# Designing a minibinder for a GemA/Gp16 family protein

The target was a GemA/Gp16 family phage protein from Rufibacter.

Target sequence: MKMRPEQNRRLHFLLIELGLMDYKAELVEQHSATKSTSSKDLTPQEAKALINHLERSKTRQGRDQRPQQRTPEEKMRRKIFAICYTIGWIEGESKTDRAMNRAKIDSFCTRNSYLKKPLNDYTLAELPKLVSQFELIKKHVEQSKTNKEAGQAVRAVLAELGLNK

Starting binder: MSKIEKYLKEATEEVFLEHEGEVSEEAVDKFVDLIKNSKLFDKIKPLLSDDDDDLKGTAQGLAMYAYNALANGEYEKIDPKPN

A model of the two together, with the target as the first chain:
């Protein structure tokens, strides 16, 4: 009847991330049927409810979406550009940068996309699969980059500390 | 070694295994030292309880938070002390 170890890990991660560790006792009490202040006394269902509450709090801080009037084709092309910025293939916001970035994406699409043509030549019917290809690329790059760069960054910091013993 | 230090080491090994697929004891020890000597840990330390599950959960949360912060270049979230 005790919360699972993975719930305990997630709960404490969220409390630390949200800066709420000093309110843990109150938050636990609010979700405990016995009004316990100790997280060890939470049932799996009570822990799930508290975790969901904290997840919703994190989300509500988050998202201001401006409405824009764009064609569906333009929305999908912009998503592809956003993916390319996210994975580091293109950079910069100057007029020259944007021209270079478009050329880079067009070259990649001509050589490697499923229809092997420039991005702007993709029609409304063809774009959804292209977006899916770029989303898969992003997933693979982020997994490989996150694991490799995260490990390298952490190890570089740790090596610096070892030198300062 | 204190209980929280032991649990931080175990939690860090789990995080390294999850993200990198391997564990180096030297890297783990340095990472634990980084956390222990940080202003982040100074804020959490007075909130530690004697309960083993709370200590394990706190250590796991700290290790995950610190790893993500370093991986994203967000060093101010840990705020390591000079030493």
């Amino acid at each position: 009847m005790k919360m699972r170890p993975e719930q305990n890990r997630r709960l404490h991660f969220l409390l630390i991330e949200l800066g709420l560790m000093d309110y843990k006792a109150e938050l636990v009490e609010q979700h405990s049927a016995t009004k316990s202040t100790s997280s060890k006394d939470l049932t799996p269902q009570e822990a799930k409810a508290l975790i969901n509450h904290l997840e919703r709090s994190k989300t509500r801080q988050g998202r201001d979406q401006r409405p824009q009037q764009r064609t569906p084709e333009e929305k999908m092309r912009r998503k592809i550009f956003a993916i390319c910025y996210t994975i580091g293939w293109i950079e910069g916001e100057s007029k020259t940068d944007r021209a270079m970035n478009r050329a880079k994406i067009d070259s990649f699409c001509t050589r490697n996309s499923y229809l092997k043509k420039p991005l702007n030549d993709y029609t409304l019917a063809e774009l959804p699969k292209l977006v899916s290809q770029f989303e898969l690329i992003k997933k693979h790059v982020e997994q490989s980059k996150t694991n490799k760069e995260a490990g390298q960054a952490v190890r570089a910091v740790l090596a610096e500390l070892g030198l300062n013993k | 070694m204190s209980k929280i230090e032991k649990y931080l080491k175990e939690a860090t090994e789990e995080v390294f295994l999850e993200h990198e697929g391997e564990v180096s004891e030297e890297a783990v020890d340095k990472f634990v030292d980084l956390i222990k000597n940080s202003k982040l840990f100074d804020k959490i330390k007075p909130l530690l309880s004697d309960d083993d599950d709370d200590l394990k959960g706190t250590a796991q949360g700290l290790a995950m938070y610190a790893y993500n912060a370093l991986a994203n270049g967000e060093y101010e979230k840990i705020d390591p002390k000079p030493n």

All structures and binding outcomes here are computational predictions, not measurements.

## Binder helices 2 and 4 and nearby loops

The first trial, K30S in binder helix 2, left predicted affinity essentially unchanged. Neither lysine nor serine made a consistent contact with the target, although the binder settled a little differently. The starting design remained the reference against which mutations were judged.

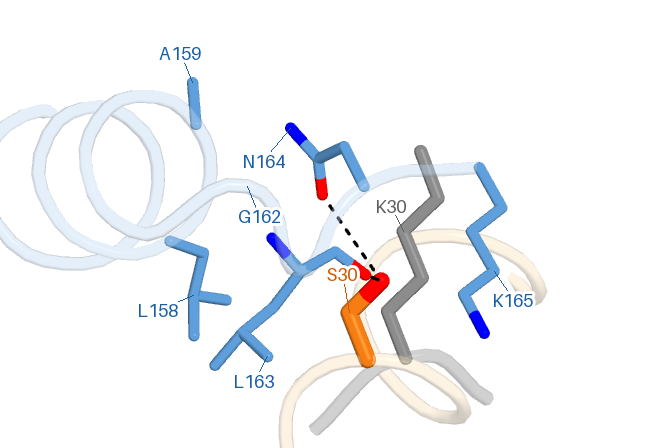
K30S near target L158, A159 and G162 to K165, with the old side chain gray, the new one orange and target residues blue. The close-ups each come from a single predicted structure, whose polar contacts are dashed; the text counts only contacts that most of the models share.

Combining D51P with Y65L decreased predicted affinity. Binder D51, in the loop before helix 4, had formed a salt bridge with target K40, while Y65 in helix 4 had lain against target F13, I16 and E17. The variant could not be docked reliably. Losing the charge, stiffening the loop or removing the aromatic ring could each have been responsible.

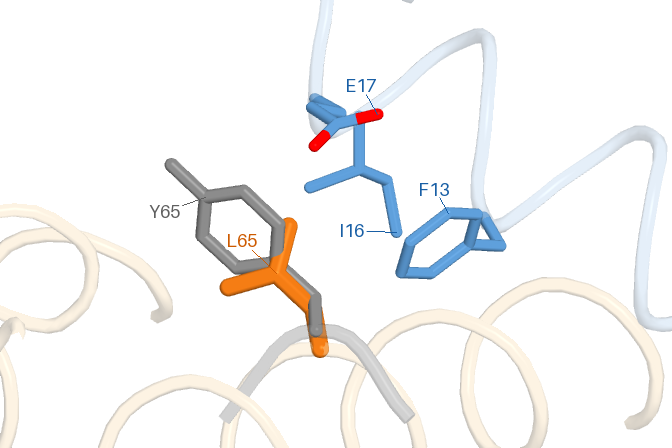
Y65L beside target F13, I16 and E17.

With E20K and D53F together, predicted affinity increased. Binder loop residue 20 went from having no regular partner to resting against target L161 and hydrogen bonding to its backbone. In helix 4, F53 gave up the aspartate's salt bridge to target K2, kept the backbone hydrogen bond to N8, and nestled against M3, N8 and K40. The binder moved, and its D54 lost a salt bridge to target K24.

A ring among methionine and lysine side chains can bury useful nonpolar surface, but the gain cannot be assigned to either mutation alone. Both were carried into the new reference.

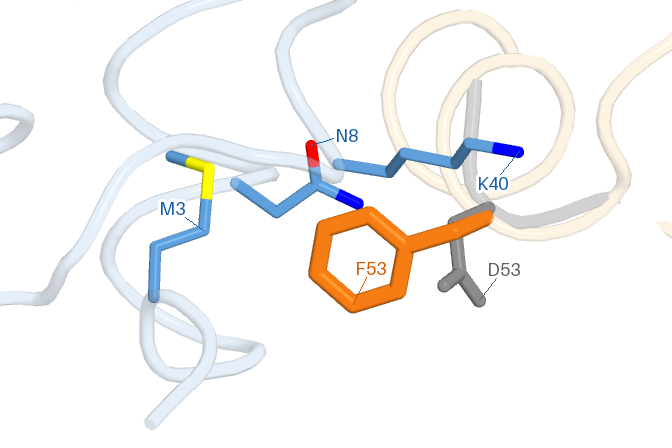
D53F with target M3, N8 and K40, the old binder superimposed on the new pose.

## The binder's periphery and its helical surface

K30W and N83K, made together, sharply decreased predicted affinity. In the current reference, binder K30 formed a salt bridge with target E160, and the terminal N83 grazed E149. No dependable binding mode emerged for the variant. Replacing a charged partner with a bulky indole may have hurt, though N83K could also have contributed.

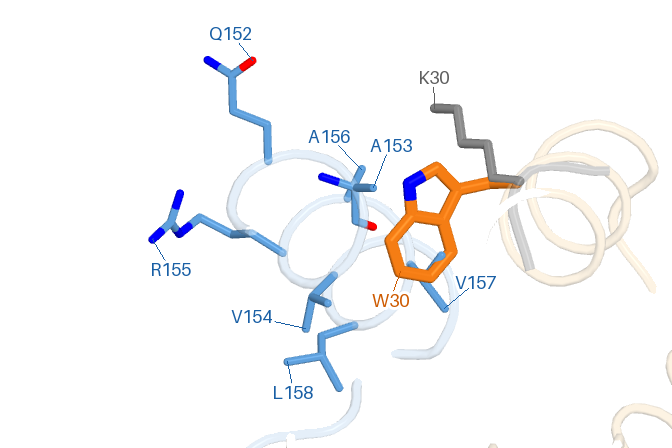
K30W near target Q152 to L158, the variant overlaid on the earlier pose.

Predicted affinity held about level with K81L, in the binder's tail. The lysine had brushed target A150, and after some repositioning the leucine brushed K129 instead. Such glancing contacts probably contributed little, and the mutation was not kept.

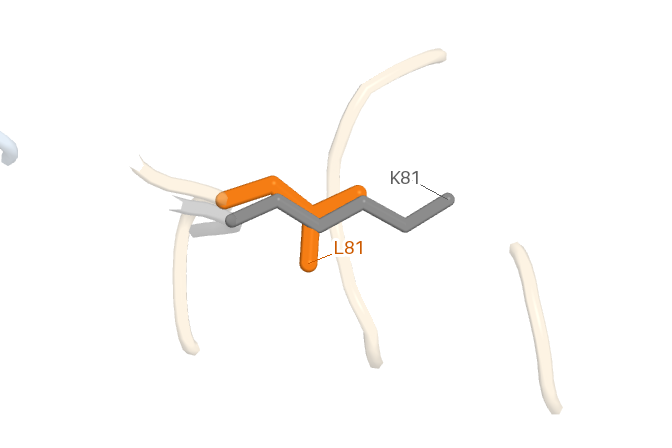
K81L, the old binder superimposed on the new pose, with no target residue near enough to show.

The next trial paired F53E with Q60E, both in helix 4, and predicted affinity decreased. The mutations removed the ring lying against target M3, N8 and K40 and put a charge on the residue beside R9. Glutamates might seem natural partners for these basic surroundings, but the complex could no longer be modelled with confidence. Charge matching evidently did not suffice, although the individual effects were not separated.

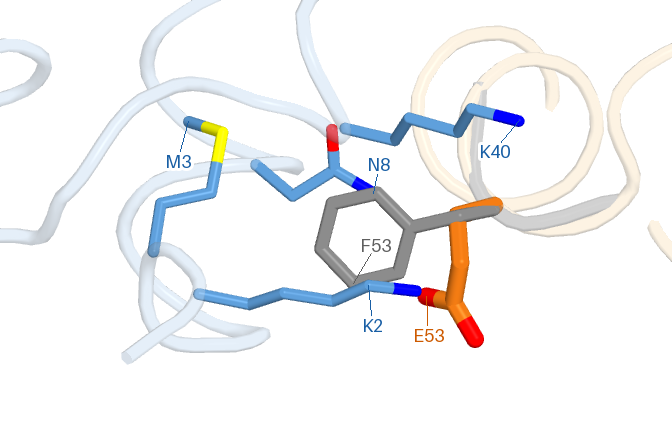
F53E with target K2, M3, N8 and K40, the variant overlaid on the earlier pose.

K43A, in binder helix 3, also decreased predicted affinity. Neither side chain engaged the target consistently, so although the binder's placement changed, direct contacts did not explain the loss.

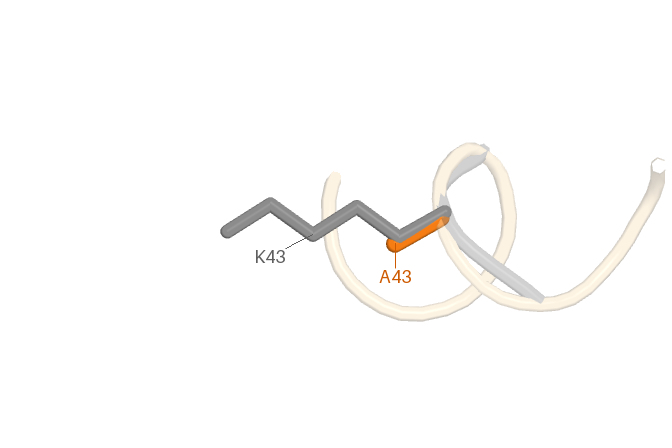
K43A, the old binder superimposed on the new pose, with no target residue within drawing distance.

K81N made no appreciable difference to predicted affinity. The faint contact with target A150 disappeared as the binder adjusted, and lysine was retained. With lysine, leucine and asparagine all faring alike, position 81 appeared tolerant.

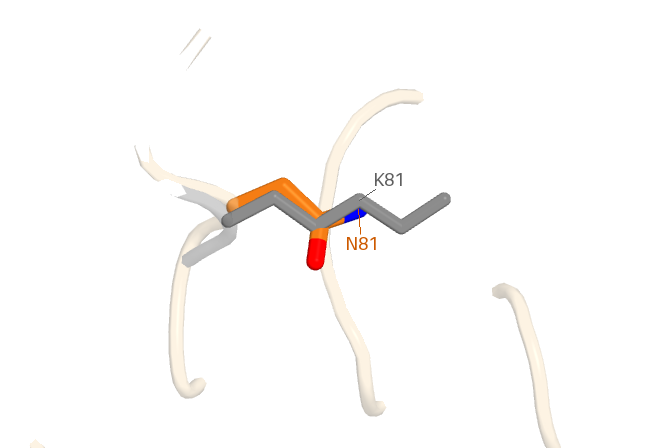
K81N, the old binder superimposed on the new pose, with no target residue close enough to appear.

For L62Q in helix 4, predicted affinity decreased steeply. Binder L62 had sat against target I16, and the glutamine variant found no convincing docked position. The likely reason is that a polar amide is costly to bury against isoleucine, whereas leucine offers a matching hydrocarbon surface.

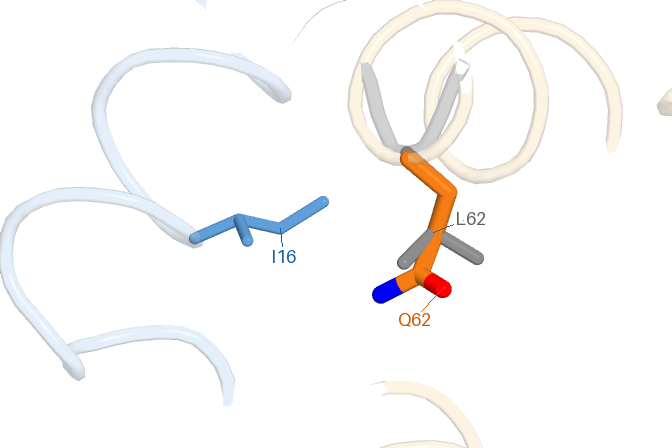
L62Q beside target I16, the variant overlaid on the earlier pose.

Introducing L34F and Y65I brought a decrease in predicted affinity. In binder helix 2, L34 had skimmed target A153 and V154, whereas F34 had no lasting contact. I65 still met target F13, I16 and E17, and the repositioned binder brought its L40 against I16. Isoleucine may cover that patch less well than tyrosine's broad ring, but as in the Y65L trial, a second mutation clouded the interpretation.

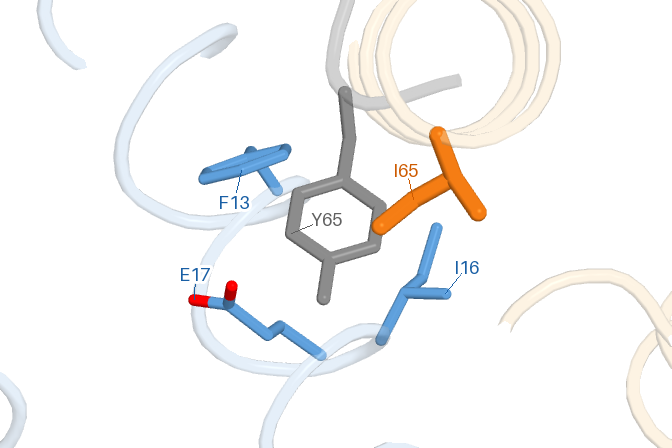
Y65I against target F13, I16 and E17.

Predicted affinity decreased with K20W. The binder's lysine had lain along target L161 and hydrogen bonded to its backbone, while tryptophan, in an altered pose, leaned on G151, V154 and R155. The new packing apparently did not compensate for what was lost. The design carrying E20K and D53F stayed the reference.

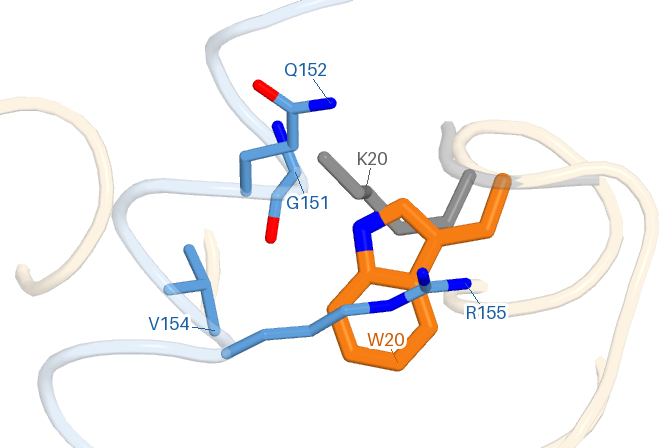
K20W with target G151, Q152, V154 and R155, the old binder superimposed on the new pose.

## Binder helix 4 and the loop leading into it

D54E produced a large increase in predicted affinity. Binder D54 had hydrogen bonded to target S38 and S39 and to the backbone of K40. Glutamate formed a salt bridge with K24, hydrogen bonded to the backbone of S39 and K40, and fitted against the S38 to K40 stretch. The binder shifted, and its D51 lost the salt bridge to K40.

The extra methylene probably let the carboxylate reach K24 while still engaging the target's backbone. This design became the reference.

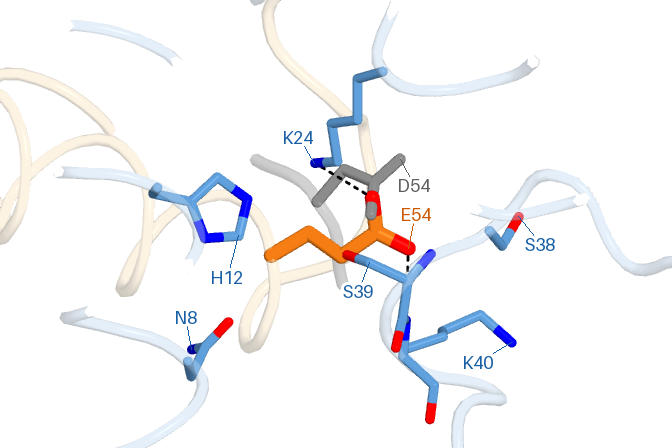
D54E among target N8, H12, K24, S38, S39 and K40.

E54L, at the same position, decreased predicted affinity greatly. Leucine touched target K40 but could form neither the salt bridge nor the side-chain hydrogen bonds. The binder moved, and its F53 came away from K40. The site seemed to need polar interactions that nonpolar bulk could not replace.

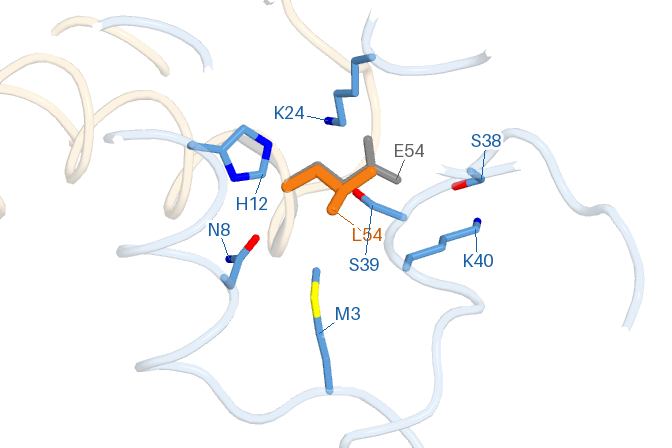
E54L near target K24 and S38 to K40, the old binder superimposed on the new pose.

L47Y, in the loop after binder helix 3, increased predicted affinity. Tyrosine lay against target M21 and D22, as leucine had, but the binder resettled so that its I44 reached target I16 and its T58 met H12. An aromatic ring with a polar tip plausibly suits a methionine next to an aspartate, and the benefit may also have come from the better seating elsewhere. Y47 joined the reference.

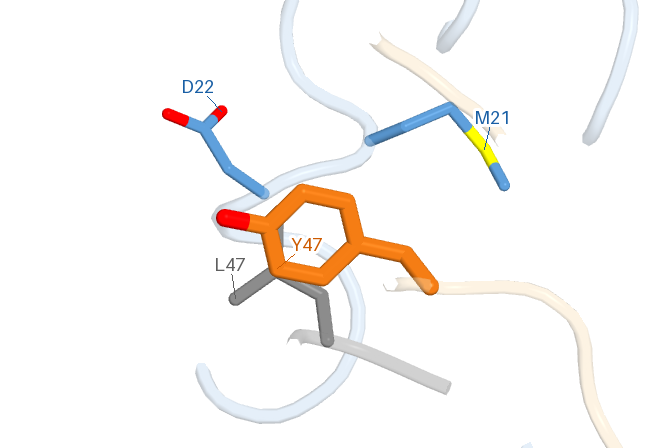
L47Y beside target M21 and D22.

When E54D was made on this background, predicted affinity decreased markedly. Aspartate kept a hydrogen bond to target S39 but lost the K24 salt bridge, the backbone hydrogen bonds and the close fit against S39 and K40. Binder D51 regained its salt bridge to K40, while F53 left target P5. Since the charge at position 54 was unchanged, side-chain reach was the likely difference.

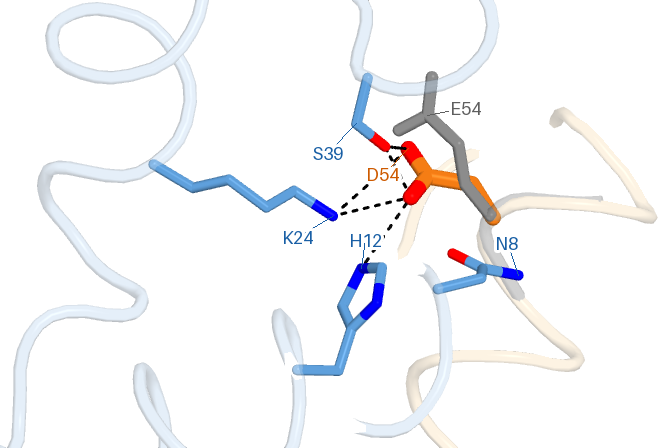
E54D with target N8, H12, K24 and S39, the old binder superimposed on the new pose.

A large decrease in predicted affinity also followed E54M. Methionine still lay along target S39 and K40, but the salt bridge and hydrogen bonds were gone. In the rearranged complex, binder M64 met target R9 and F53 lost touch with K40. Taken with leucine and aspartate, this suggested that position 54 needed both length and a carboxylate.

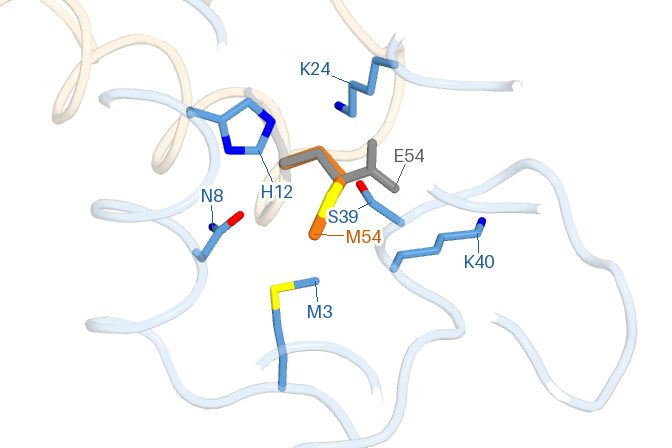
E54M near target K24, S39 and K40, the old binder superimposed on the new pose.

D51Q decreased predicted affinity substantially. Both aspartate and glutamine rested against target K40. As the binder moved, its E54 gained a hydrogen bond to target S38 and its F53 lost contact with P5. These modest changes did not account for so large a drop. The aspartate may have offered longer-range attraction to K40 or helped shape the approach to helix 4, and it was retained.

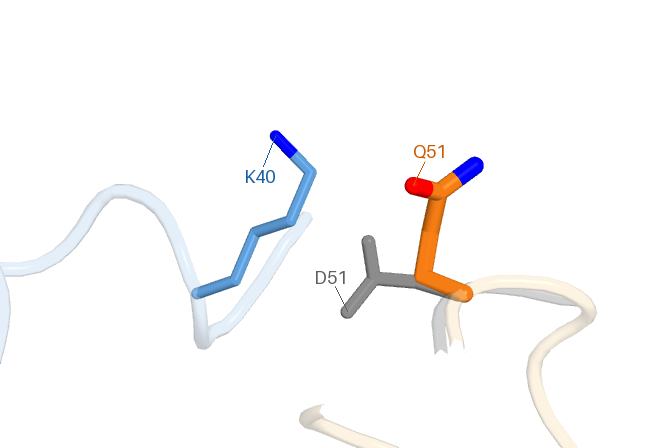
D51Q beside target K40, the old binder superimposed on the new pose.

## The assembled interface

The best design carried E20K, L47Y, D53F and D54E. Its predicted affinity was far higher than the starting binder's, and its interface was modelled with confidence.

Final binder: MSKIEKYLKEATEEVFLEHKGEVSEEAVDKFVDLIKNSKLFDKIKPYLSDDDFELKGTAQGLAMYAYNALANGEYEKIDPKPN

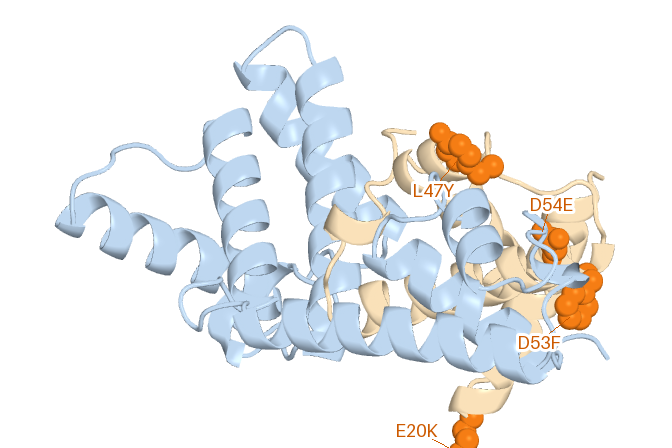
The final complex, with the target pale blue, the binder pale orange and side chains differing from the start as orange spheres.

## What the target wants

The predictions favor a glutamate at binder position 54, bridging target K24 and the backbone of S39 and K40. A shorter acid or a nonpolar side chain there greatly lowered predicted affinity. Nearby, they favor keeping aspartate at 51, against target K40. F53 covered target M3, P5, N8 and K40, though it was never tested alone.

The adjoining nonpolar surface appears to want hydrophobic and aromatic partners: binder L62 against target I16, I44 against I16 and M21, Y47 against M21 and D22, and M64 and Y65 against F13. Binder E18 and Q60 at target R9, T58 at H12 and Y75 at V131 completed the modelled interface, with their individual importance untested.

The predictions argue against a polar amide at 62 and tryptophan at 20, and more tentatively against swapping Y65 for an aliphatic residue or adding acids simply because the target has basic residues nearby. Position 81 appeared forgiving, but distance from the target was no guarantee: K43 was worth keeping despite having no persistent contact.